Scientist: A lone arginine sits on a strand at this site, among methionines and histidines. The target is a molluscan BolA-like protein 3: MTEGEQKIFQVLKKKFPKHTEIQVADISGGCGAMFEVSIEAEEFRGLKTVKQHMLVNQALKEEIAQMHGMRINTKVPS
The binder is a nanobody, numbered sequentially along its chain, which starts as: QVQLVESGGGLVQAGDSLTLSCAASGRTDDIQQMGWFRQHPGKEREFVASINVATGPPYYADSVKGRFTISRDDVKNMVYLQMNSLKPEDTAVYYCAASRFVIKLFPARFVEYWGQGTQVTVSS

Predicted complex (target, then binder):
Amino acid sequence: MTEGEQKIFQVLKKKFPKHTEIQVADISGGCGAMFEVSIEAEEFRGLKTVKQHMLVNQALKEEIAQMHGMRINTKVPS
Amino acid sequence: QVQLVESGGGLVQAGDSLTLSCAASGRTDDIQQMGWFRQHPGKEREFVASINVATGPPYYADSVKGRFTISRDDVKNMVYLQMNSLKPEDTAVYYCAASRFVIKLFPARFVEYWGQGTQVTVSS
């Protein structure tokens, strides 16, 4: 993982202790400008997709401020 | 497939206010950012404002900061642009835009869906 990917991964791991899966990828060719995040976490249960995305946005507020964009995918564990 | 439909454009006098609306329909679950761009005659589209669909502080171009307010109704999948203290230099075609990315700086190349545009004309 790049340094940017590692940083995002560690923030998500801390903020979502009930996660079952976290994947972070730099989709800007390693430049740290654009990331895709996929996270599966029990914290999302019972929430509409927009609210699940809200939690991730809030968790990564400082990191998003330092990049151009992020694609967020969320899933509730089965 | 997301469709964006703008409304609310028109002819107004300098100093007036106008509200643009954008209705999003189709497969909107993946949309993370919505916003507005404008195109002056003979120029490329420029960013005006955007809003994160979930949390975000809105983001504004410096030329509109303090005069324009972007807001969202996520139940209706609507985005609004309240334009106050309009100036002749605000005359443009205004486009609703949407992306599956959370984008602080909303470059046009990351816009995945465009509306058809609505004309705003501000006379002096």
């Amino acid at each position: 993982m790049t340094e940017g990917e590692q940083k995002i991964f560690q923030v998500l791991k801390k903020k979502f202790p009930k996660h079952t899966e976290i994947q972070v990828a730099d989709i800007s060719g390693g430049c740290g400008a654009m990331f895709e995040v996929s996270i599966e976490a029990e914290e999302f249960r019972g929430l509409k997709t927009v609210k699940q995305h809200m939690l991730v946005n809030q968790a990564l507020k400082e990191e998003i401020a330092q990049m151009h964009g992020m694609r967020i995918n969320t899933k509730v564990p089965s | 497939q997301v469709q964006l439909v703008e409304s609310g454009g028109g002819l107004v006098q300098a100093g007036d206010s106008l509200t643009l609306s954008c209705a999003a329909s189709g497969r909107t679950d993946d949309i993370q950012q919505m916003g507005w761009f404008r195109q002056h005659p003979g120029k490329e589209r420029e960013f005006v404002a955007s809003i994160n669909v979930a949390t975000g502080p809105p983001y504004y171009a410096d030329s509109v900061k303090g005069r324009f307010t972007i807001s969202r109704d996520d139940v209706k999948n609507m985005v609004y642009l309240q334009m106050n203290s309009l100036k002749p230099e605000d005359t443009a075609v205004y486009y609703c835009a949407a992306s599956r990315f959370v984008i602080k700086l909303f470059p046009a190349r990351f816009v995945e869906y465009w509306g058809q545009g609505t004309q705003v004309t501000v006379s002096s």

Colleague: That is the target's Arg71, and the site also takes in helical residues such as His53, Met54 and Asn57. Every structure and binding effect here is computed rather than measured.

Scientist: Take p.Thr55His + p.Ile103His, in the binder's CDR2 and CDR3. The starting design has no reliable placement on the target, so its residues have no known partners. Is binding preserved?

Colleague: No, predicted binding is reduced. The mutant has no reliable placement either, so contacts can't say why.

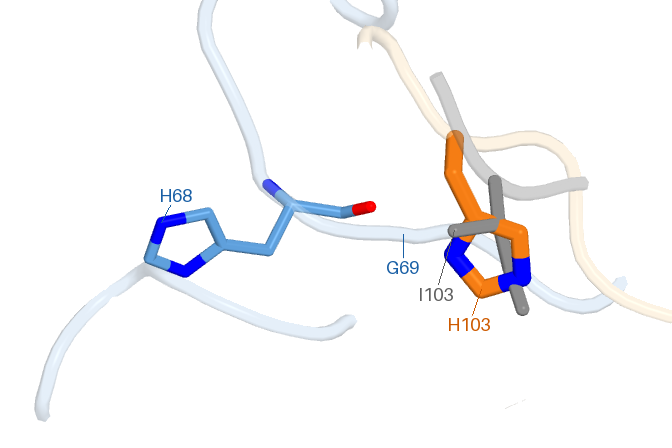
The p.Ile103His edit near target His68 and Gly69, with the old side chain gray, the new one orange and target residues blue. In every panel, a dashed line is a polar contact in that particular model; the description keeps to bonds found in a majority of the models.

Scientist: Is p.Val102Arg + p.Phe110Leu, both in CDR3, an improvement on the start?

Colleague: No, the prediction is a regression. It adds a charge and removes an aromatic ring, but with the position still uncertain, neither can be blamed.

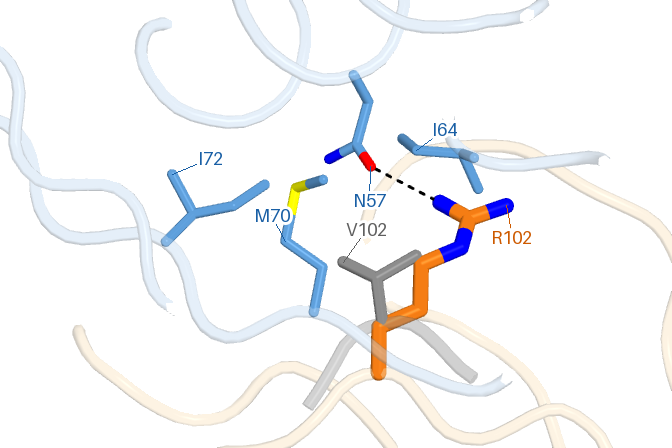
The p.Val102Arg edit with target Asn57, Ile64, Met70 and Ile72.

Scientist: Is binding impaired by p.Ala54Pro in CDR2 + p.Lys104Leu in CDR3?

Colleague: Yes, it is predicted to be impaired. Proline restricts the backbone and leucine removes a charge, though there is no trustworthy complex in which to judge either.

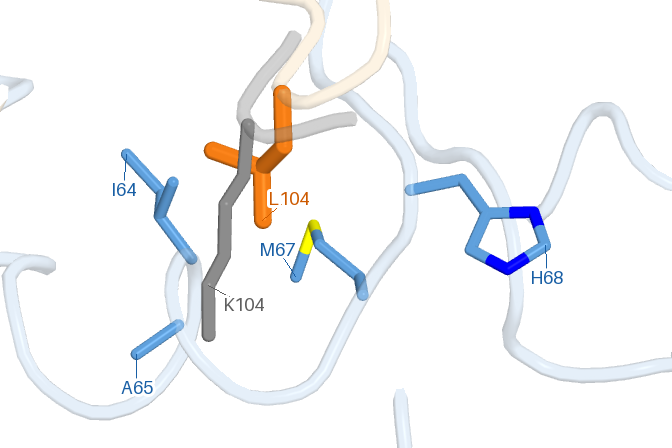
The p.Lys104Leu edit with target Ile64, Ala65, Met67 and His68.

Scientist: True or false: p.Asn52Leu in CDR2 + p.Leu105Ser in CDR3 strengthens binding.

Colleague: False; computed binding gets weaker. One position loses polarity and the other gains it, and how the binder docks remains unclear.

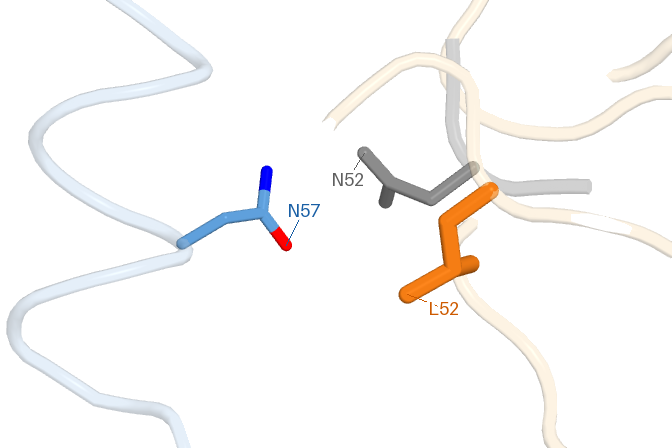
The p.Asn52Leu edit with target Asn57.

Scientist: Imagine the starting design with p.Asn52Gln + p.Thr55Tyr + p.Phe101Ile, which enlarges two CDR2 residues and removes a CDR3 ring. How would its affinity compare?

Colleague: Its expected affinity is lower. Again there are no dependable contacts to explain it.

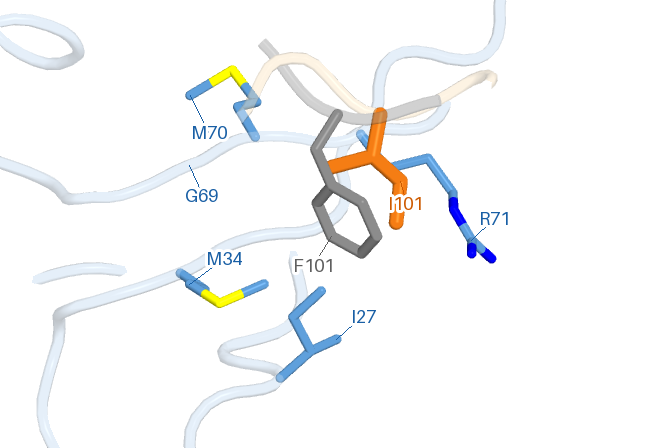
The p.Phe101Ile edit with target Ile27, Met34, Met70 and Arg71.

Scientist: Does p.Val53Gly in CDR2 + p.Arg100Gly in CDR3 improve or worsen binding?

Colleague: Neither; it looks neutral in the prediction. Stripping both side chains leaves the placement unresolved, and the start remains the best design so far.

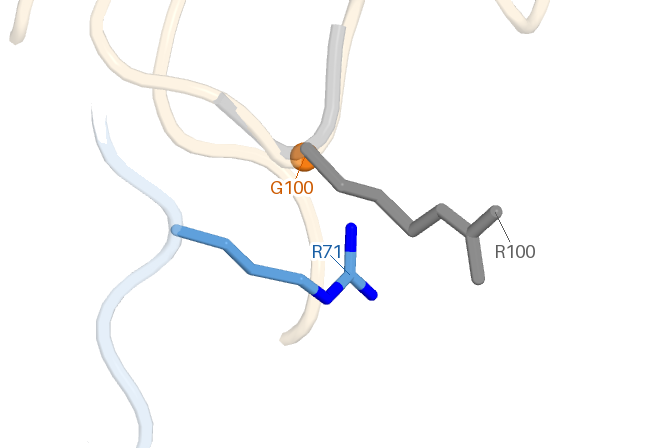
The p.Arg100Gly edit with target Arg71.

Scientist: Is binding preserved with p.Asn52Thr + p.Phe110Ala?

Colleague: No, modelled binding drops, with the docking still undefined. Each mutant that replaces the binder's Asn52 has fared worse, but always with other edits alongside.

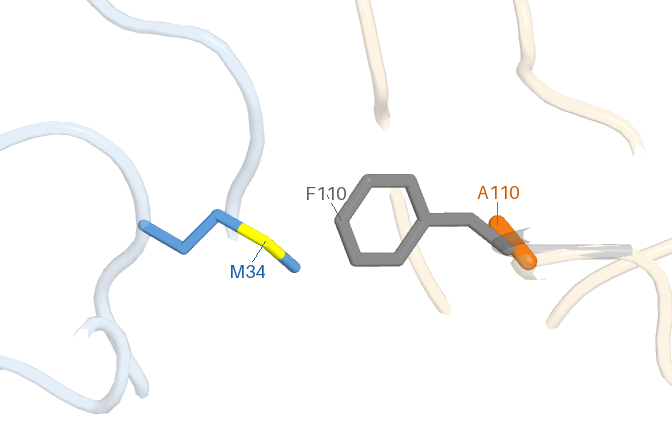
The p.Phe110Ala edit with target Met34.

Scientist: Does p.Ala54Gly + p.Leu105Phe + p.Phe110Leu represent an improvement?

Colleague: No; predicted binding is neither better nor worse. The edits might be harmless or might cancel, and without a settled complex I can't tell which.

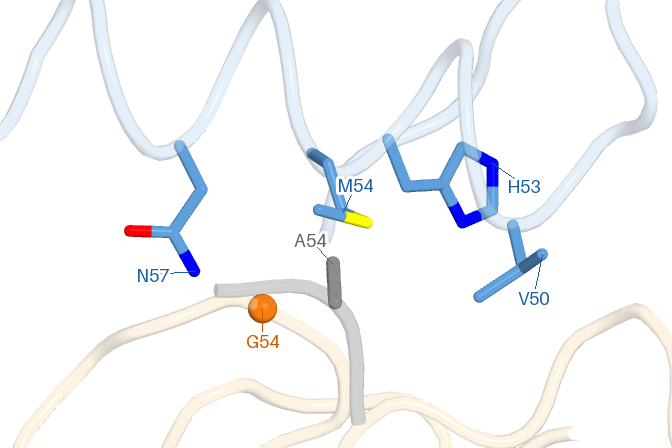
The p.Ala54Gly edit with target Val50, His53, Met54 and Asn57.

Scientist: Is binding impaired by p.Arg100His + p.Phe110Tyr, both in CDR3?

Colleague: No, it is predicted to be preserved. This mutant does have a defined position, with His100 against the target's Arg71 and Tyr110 against its Met34. That brings no clear gain, so the edits aren't kept.

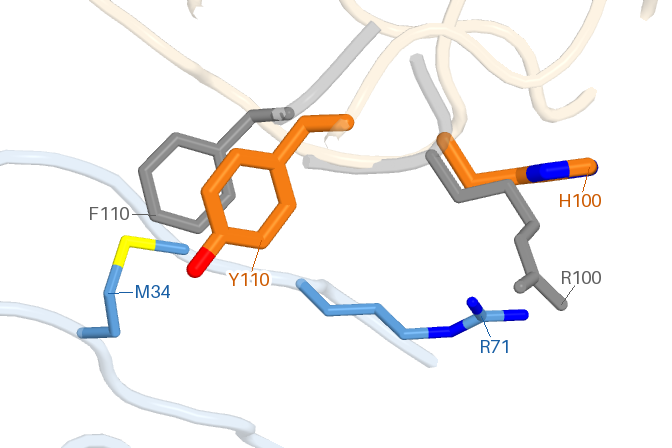
The p.Arg100His and p.Phe110Tyr edits with target Met34 and Arg71.

Scientist: True or false: p.Gln32Asp, at a CDR1 position with no known partner in the starting design, strengthens binding.

Colleague: True, predicted binding improves, and this single edit is carried forward. Asp32 hydrogen-bonds to the target's His53 and rests against it. A carboxylate is a good acceptor for a histidine's ring NH, so it probably helps anchor the binder on that helix.

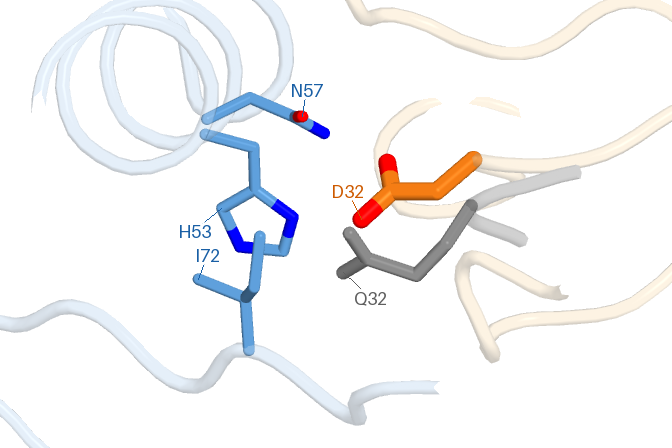
The p.Gln32Asp edit with target His53, Asn57 and Ile72.

Scientist: Imagine adding p.Arg100His + p.Phe110Tyr to that design, where Arg100 lies close to the target's Arg71 and Phe110 leans on its Met34. How would affinity compare?

Colleague: Predicted affinity is higher, and both edits stay. His100 packs against Arg71, while Tyr110 keeps the Met34 contact. Replacing arginine with a mostly neutral ring plausibly relieves repulsion between positive charges, though the edits aren't separated here. The same pair was neutral without Asp32, so background matters.

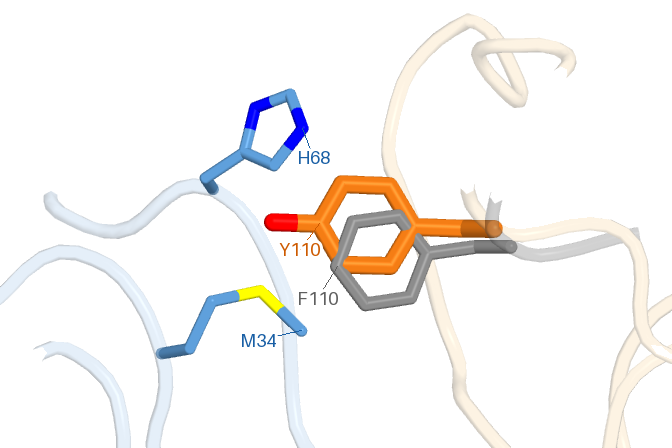
The p.Phe110Tyr edit with target Met34 and His68.

Scientist: Now p.Ala54His + p.Val102Trp + p.Ile103Gln. Ala54 touches the target's Asn57, Val102 makes a backbone-to-backbone hydrogen bond with its Met70, and Ile103 lies against its His68. Does this improve or worsen binding?

Colleague: It worsens predicted binding greatly, and the binder no longer docks convincingly. Bulkier residues at 54 and 102 may crowd the interface, or polar glutamine may be a poor substitute for isoleucine. I can't single out a cause.

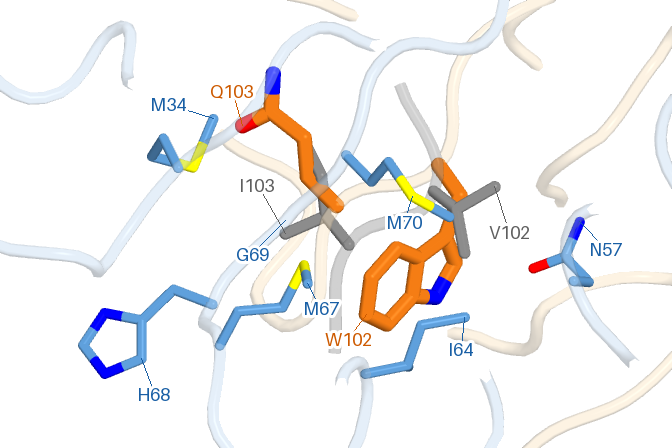
The p.Val102Trp and p.Ile103Gln edits with target Met34, Asn57, His68 and Met70.

Scientist: Is binding preserved with p.Val102Gln + p.Tyr110Phe? Val102 has that backbone bond to the target's Met70, and Tyr110 sits on its Met34.

Colleague: Yes, it is essentially preserved in the prediction, and the best design so far stands. Gln102 keeps the backbone bond and adds a hydrogen bond to the target's Asn57. Phe110 still meets Met34, now joined by the binder's Ile103. The tyrosine hydroxyl seems dispensable, and an extra hydrogen bond need not pay, perhaps because polar groups give up water to form it.

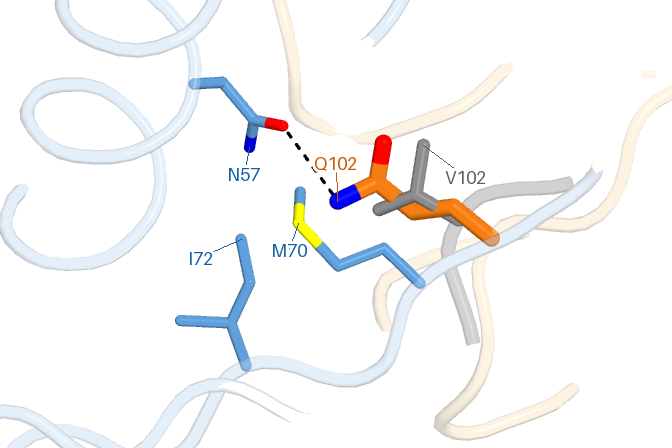
The p.Val102Gln edit with target Asn57, Met70 and Ile72.

Scientist: Is p.Asp30Trp + p.Tyr110Asp an improvement? Asp30, in CDR1, only grazes the target's Thr49 and His53, while Tyr110 covers its Met34.

Colleague: No, a predicted regression. Trp30 just brushes the target's Arg71, and Asp110 trades the Met34 packing for a hydrogen bond to its His68. A small charged group is poor cover for methionine, which may explain the loss, although removing the acid at 30 could contribute.

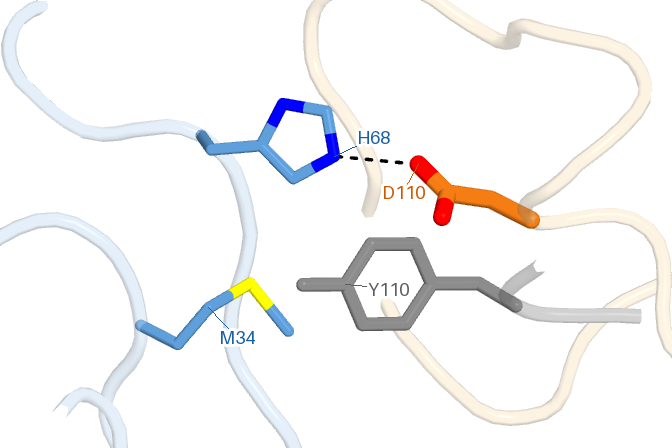
The p.Tyr110Asp edit with target Met34 and His68.

Scientist: Is binding impaired by p.Asp30Ser + p.Val102Phe + p.Tyr110Thr? The old residues have the same light helix contact, backbone bond and methionine packing.

Colleague: Yes, computed binding is impaired. Ser30 skims the target's His53, Phe102 keeps the backbone bond to its Met70, and Thr110 has no lasting partner. The binder's Ile103 picks up Met34, but His100 loses Arg71. Like the previous mutant, this one gives up both the ring at 110 and the acid at 30, so either may matter.

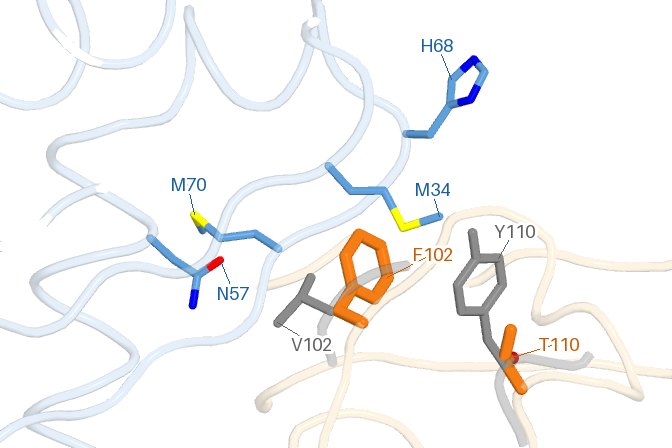
The p.Val102Phe and p.Tyr110Thr edits with target Met34, Asn57, His68 and Met70.

Scientist: True or false: p.Val102Phe + p.Ile103Leu strengthens binding. Val102 is backbone-bonded to the target's Met70, and Ile103 rests on its His68.

Colleague: True, modelled binding improves, making this the best design so far. Phe102 keeps the backbone bond and packs against the target's Asn57, Ile64 and Met70, while Leu103 shifts to its Met34. The binder's Lys104 gains contact with Ile64, and Ala54 leaves Asn57. More nonpolar packing is a likely reason, but Phe102 also appeared in the preceding weaker mutant and can't take the credit alone.

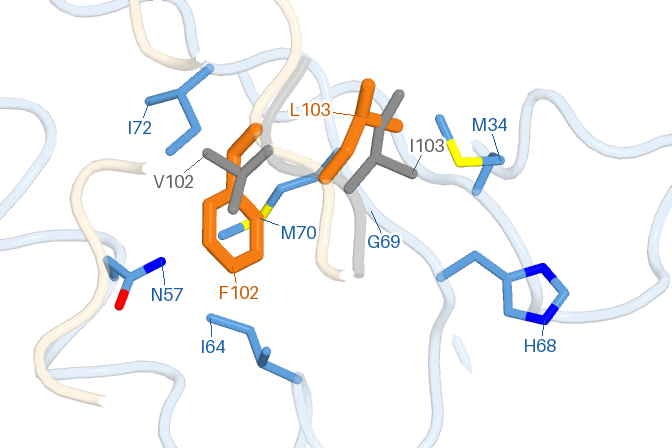
The p.Val102Phe and p.Ile103Leu edits with target Met34, Asn57, Ile64 and Met70.

Scientist: Imagine that design with p.Phe102Val + p.Lys104Pro + p.Pro107Ile. Phe102 has the contacts you just described, and Pro107, also in CDR3, has no stable ones. Lys104 touches the target's Ile64, hydrogen-bonds to the backbone of its Ile64, Ala65 and Met67, and pairs backbone to backbone with its His68. How would affinity compare?

Colleague: Predicted affinity is higher, and these edits are kept. Val102 retains just the Met70 backbone bond, Pro104 just the Ile64 packing, and Ile107 has no steady partner. The binder's Leu103 leaves Met34. Elsewhere, its Asp30 gains a salt bridge with the target's Arg71, Asn52 a hydrogen bond to Asn57, and Ala54 contact with Met54. Moving the proline may reshape CDR3 and let the other loops seat better, though no edit is isolated.

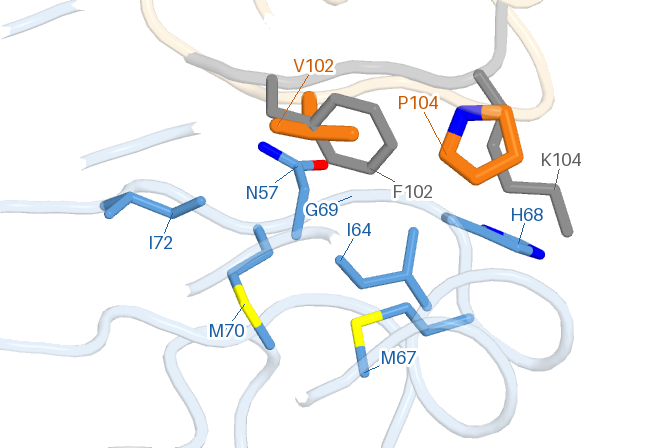
The p.Phe102Val and p.Lys104Pro edits with target Asn57, Ile64, His68 and Met70.

Scientist: Which design is best overall?

Colleague: That one, with a confidently modelled interface and far better predicted binding than the start. It carries p.Gln32Asp + p.Arg100His + p.Ile103Leu + p.Lys104Pro + p.Pro107Ile + p.Phe110Tyr, and reads: QVQLVESGGGLVQAGDSLTLSCAASGRTDDIDQMGWFRQHPGKEREFVASINVATGPPYYADSVKGRFTISRDDVKNMVYLQMNSLKPEDTAVYYCAASHFVLPLFIARYVEYWGQGTQVTVSS

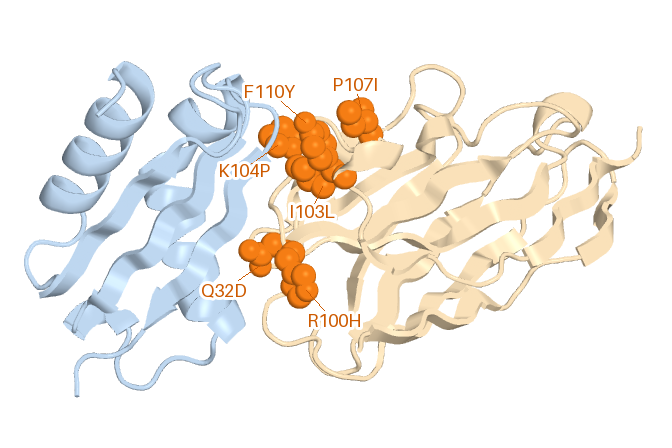
The whole final complex, with the target pale blue, the binder pale orange and side chains that differ from the start as orange spheres.

Scientist: So what does this target want from a binder?

Colleague: On the helical side, the predictions favor aspartate at binder position 32 for the target's His53, the only gain traced to a single edit. Beside it, the binder's Asn52 hydrogen-bonds to Asn57, while compact Ala54 and Thr55 lie against the target's His53, Met54 and Asn57. Around the target's Arg71, they favor an acid at 30 and histidine over arginine at 100.

Along the strands, the binder's Phe101 covers the target's Met34, Met70 and Arg71 and reaches its loop residue Ile27. Position 102 supplies a backbone bond to Met70, which valine, glutamine and phenylalanine can all make. Proline at 104 meets the target's Ile64, and an aromatic ring at 110, tyrosine or phenylalanine, suits its Met34.

With less certainty, because the edits came in groups, the predictions disfavor positive charge beside Arg71, small polar residues at 110 together with loss of Asp30, and bulk at both 54 and 102 combined with a polar residue at 103.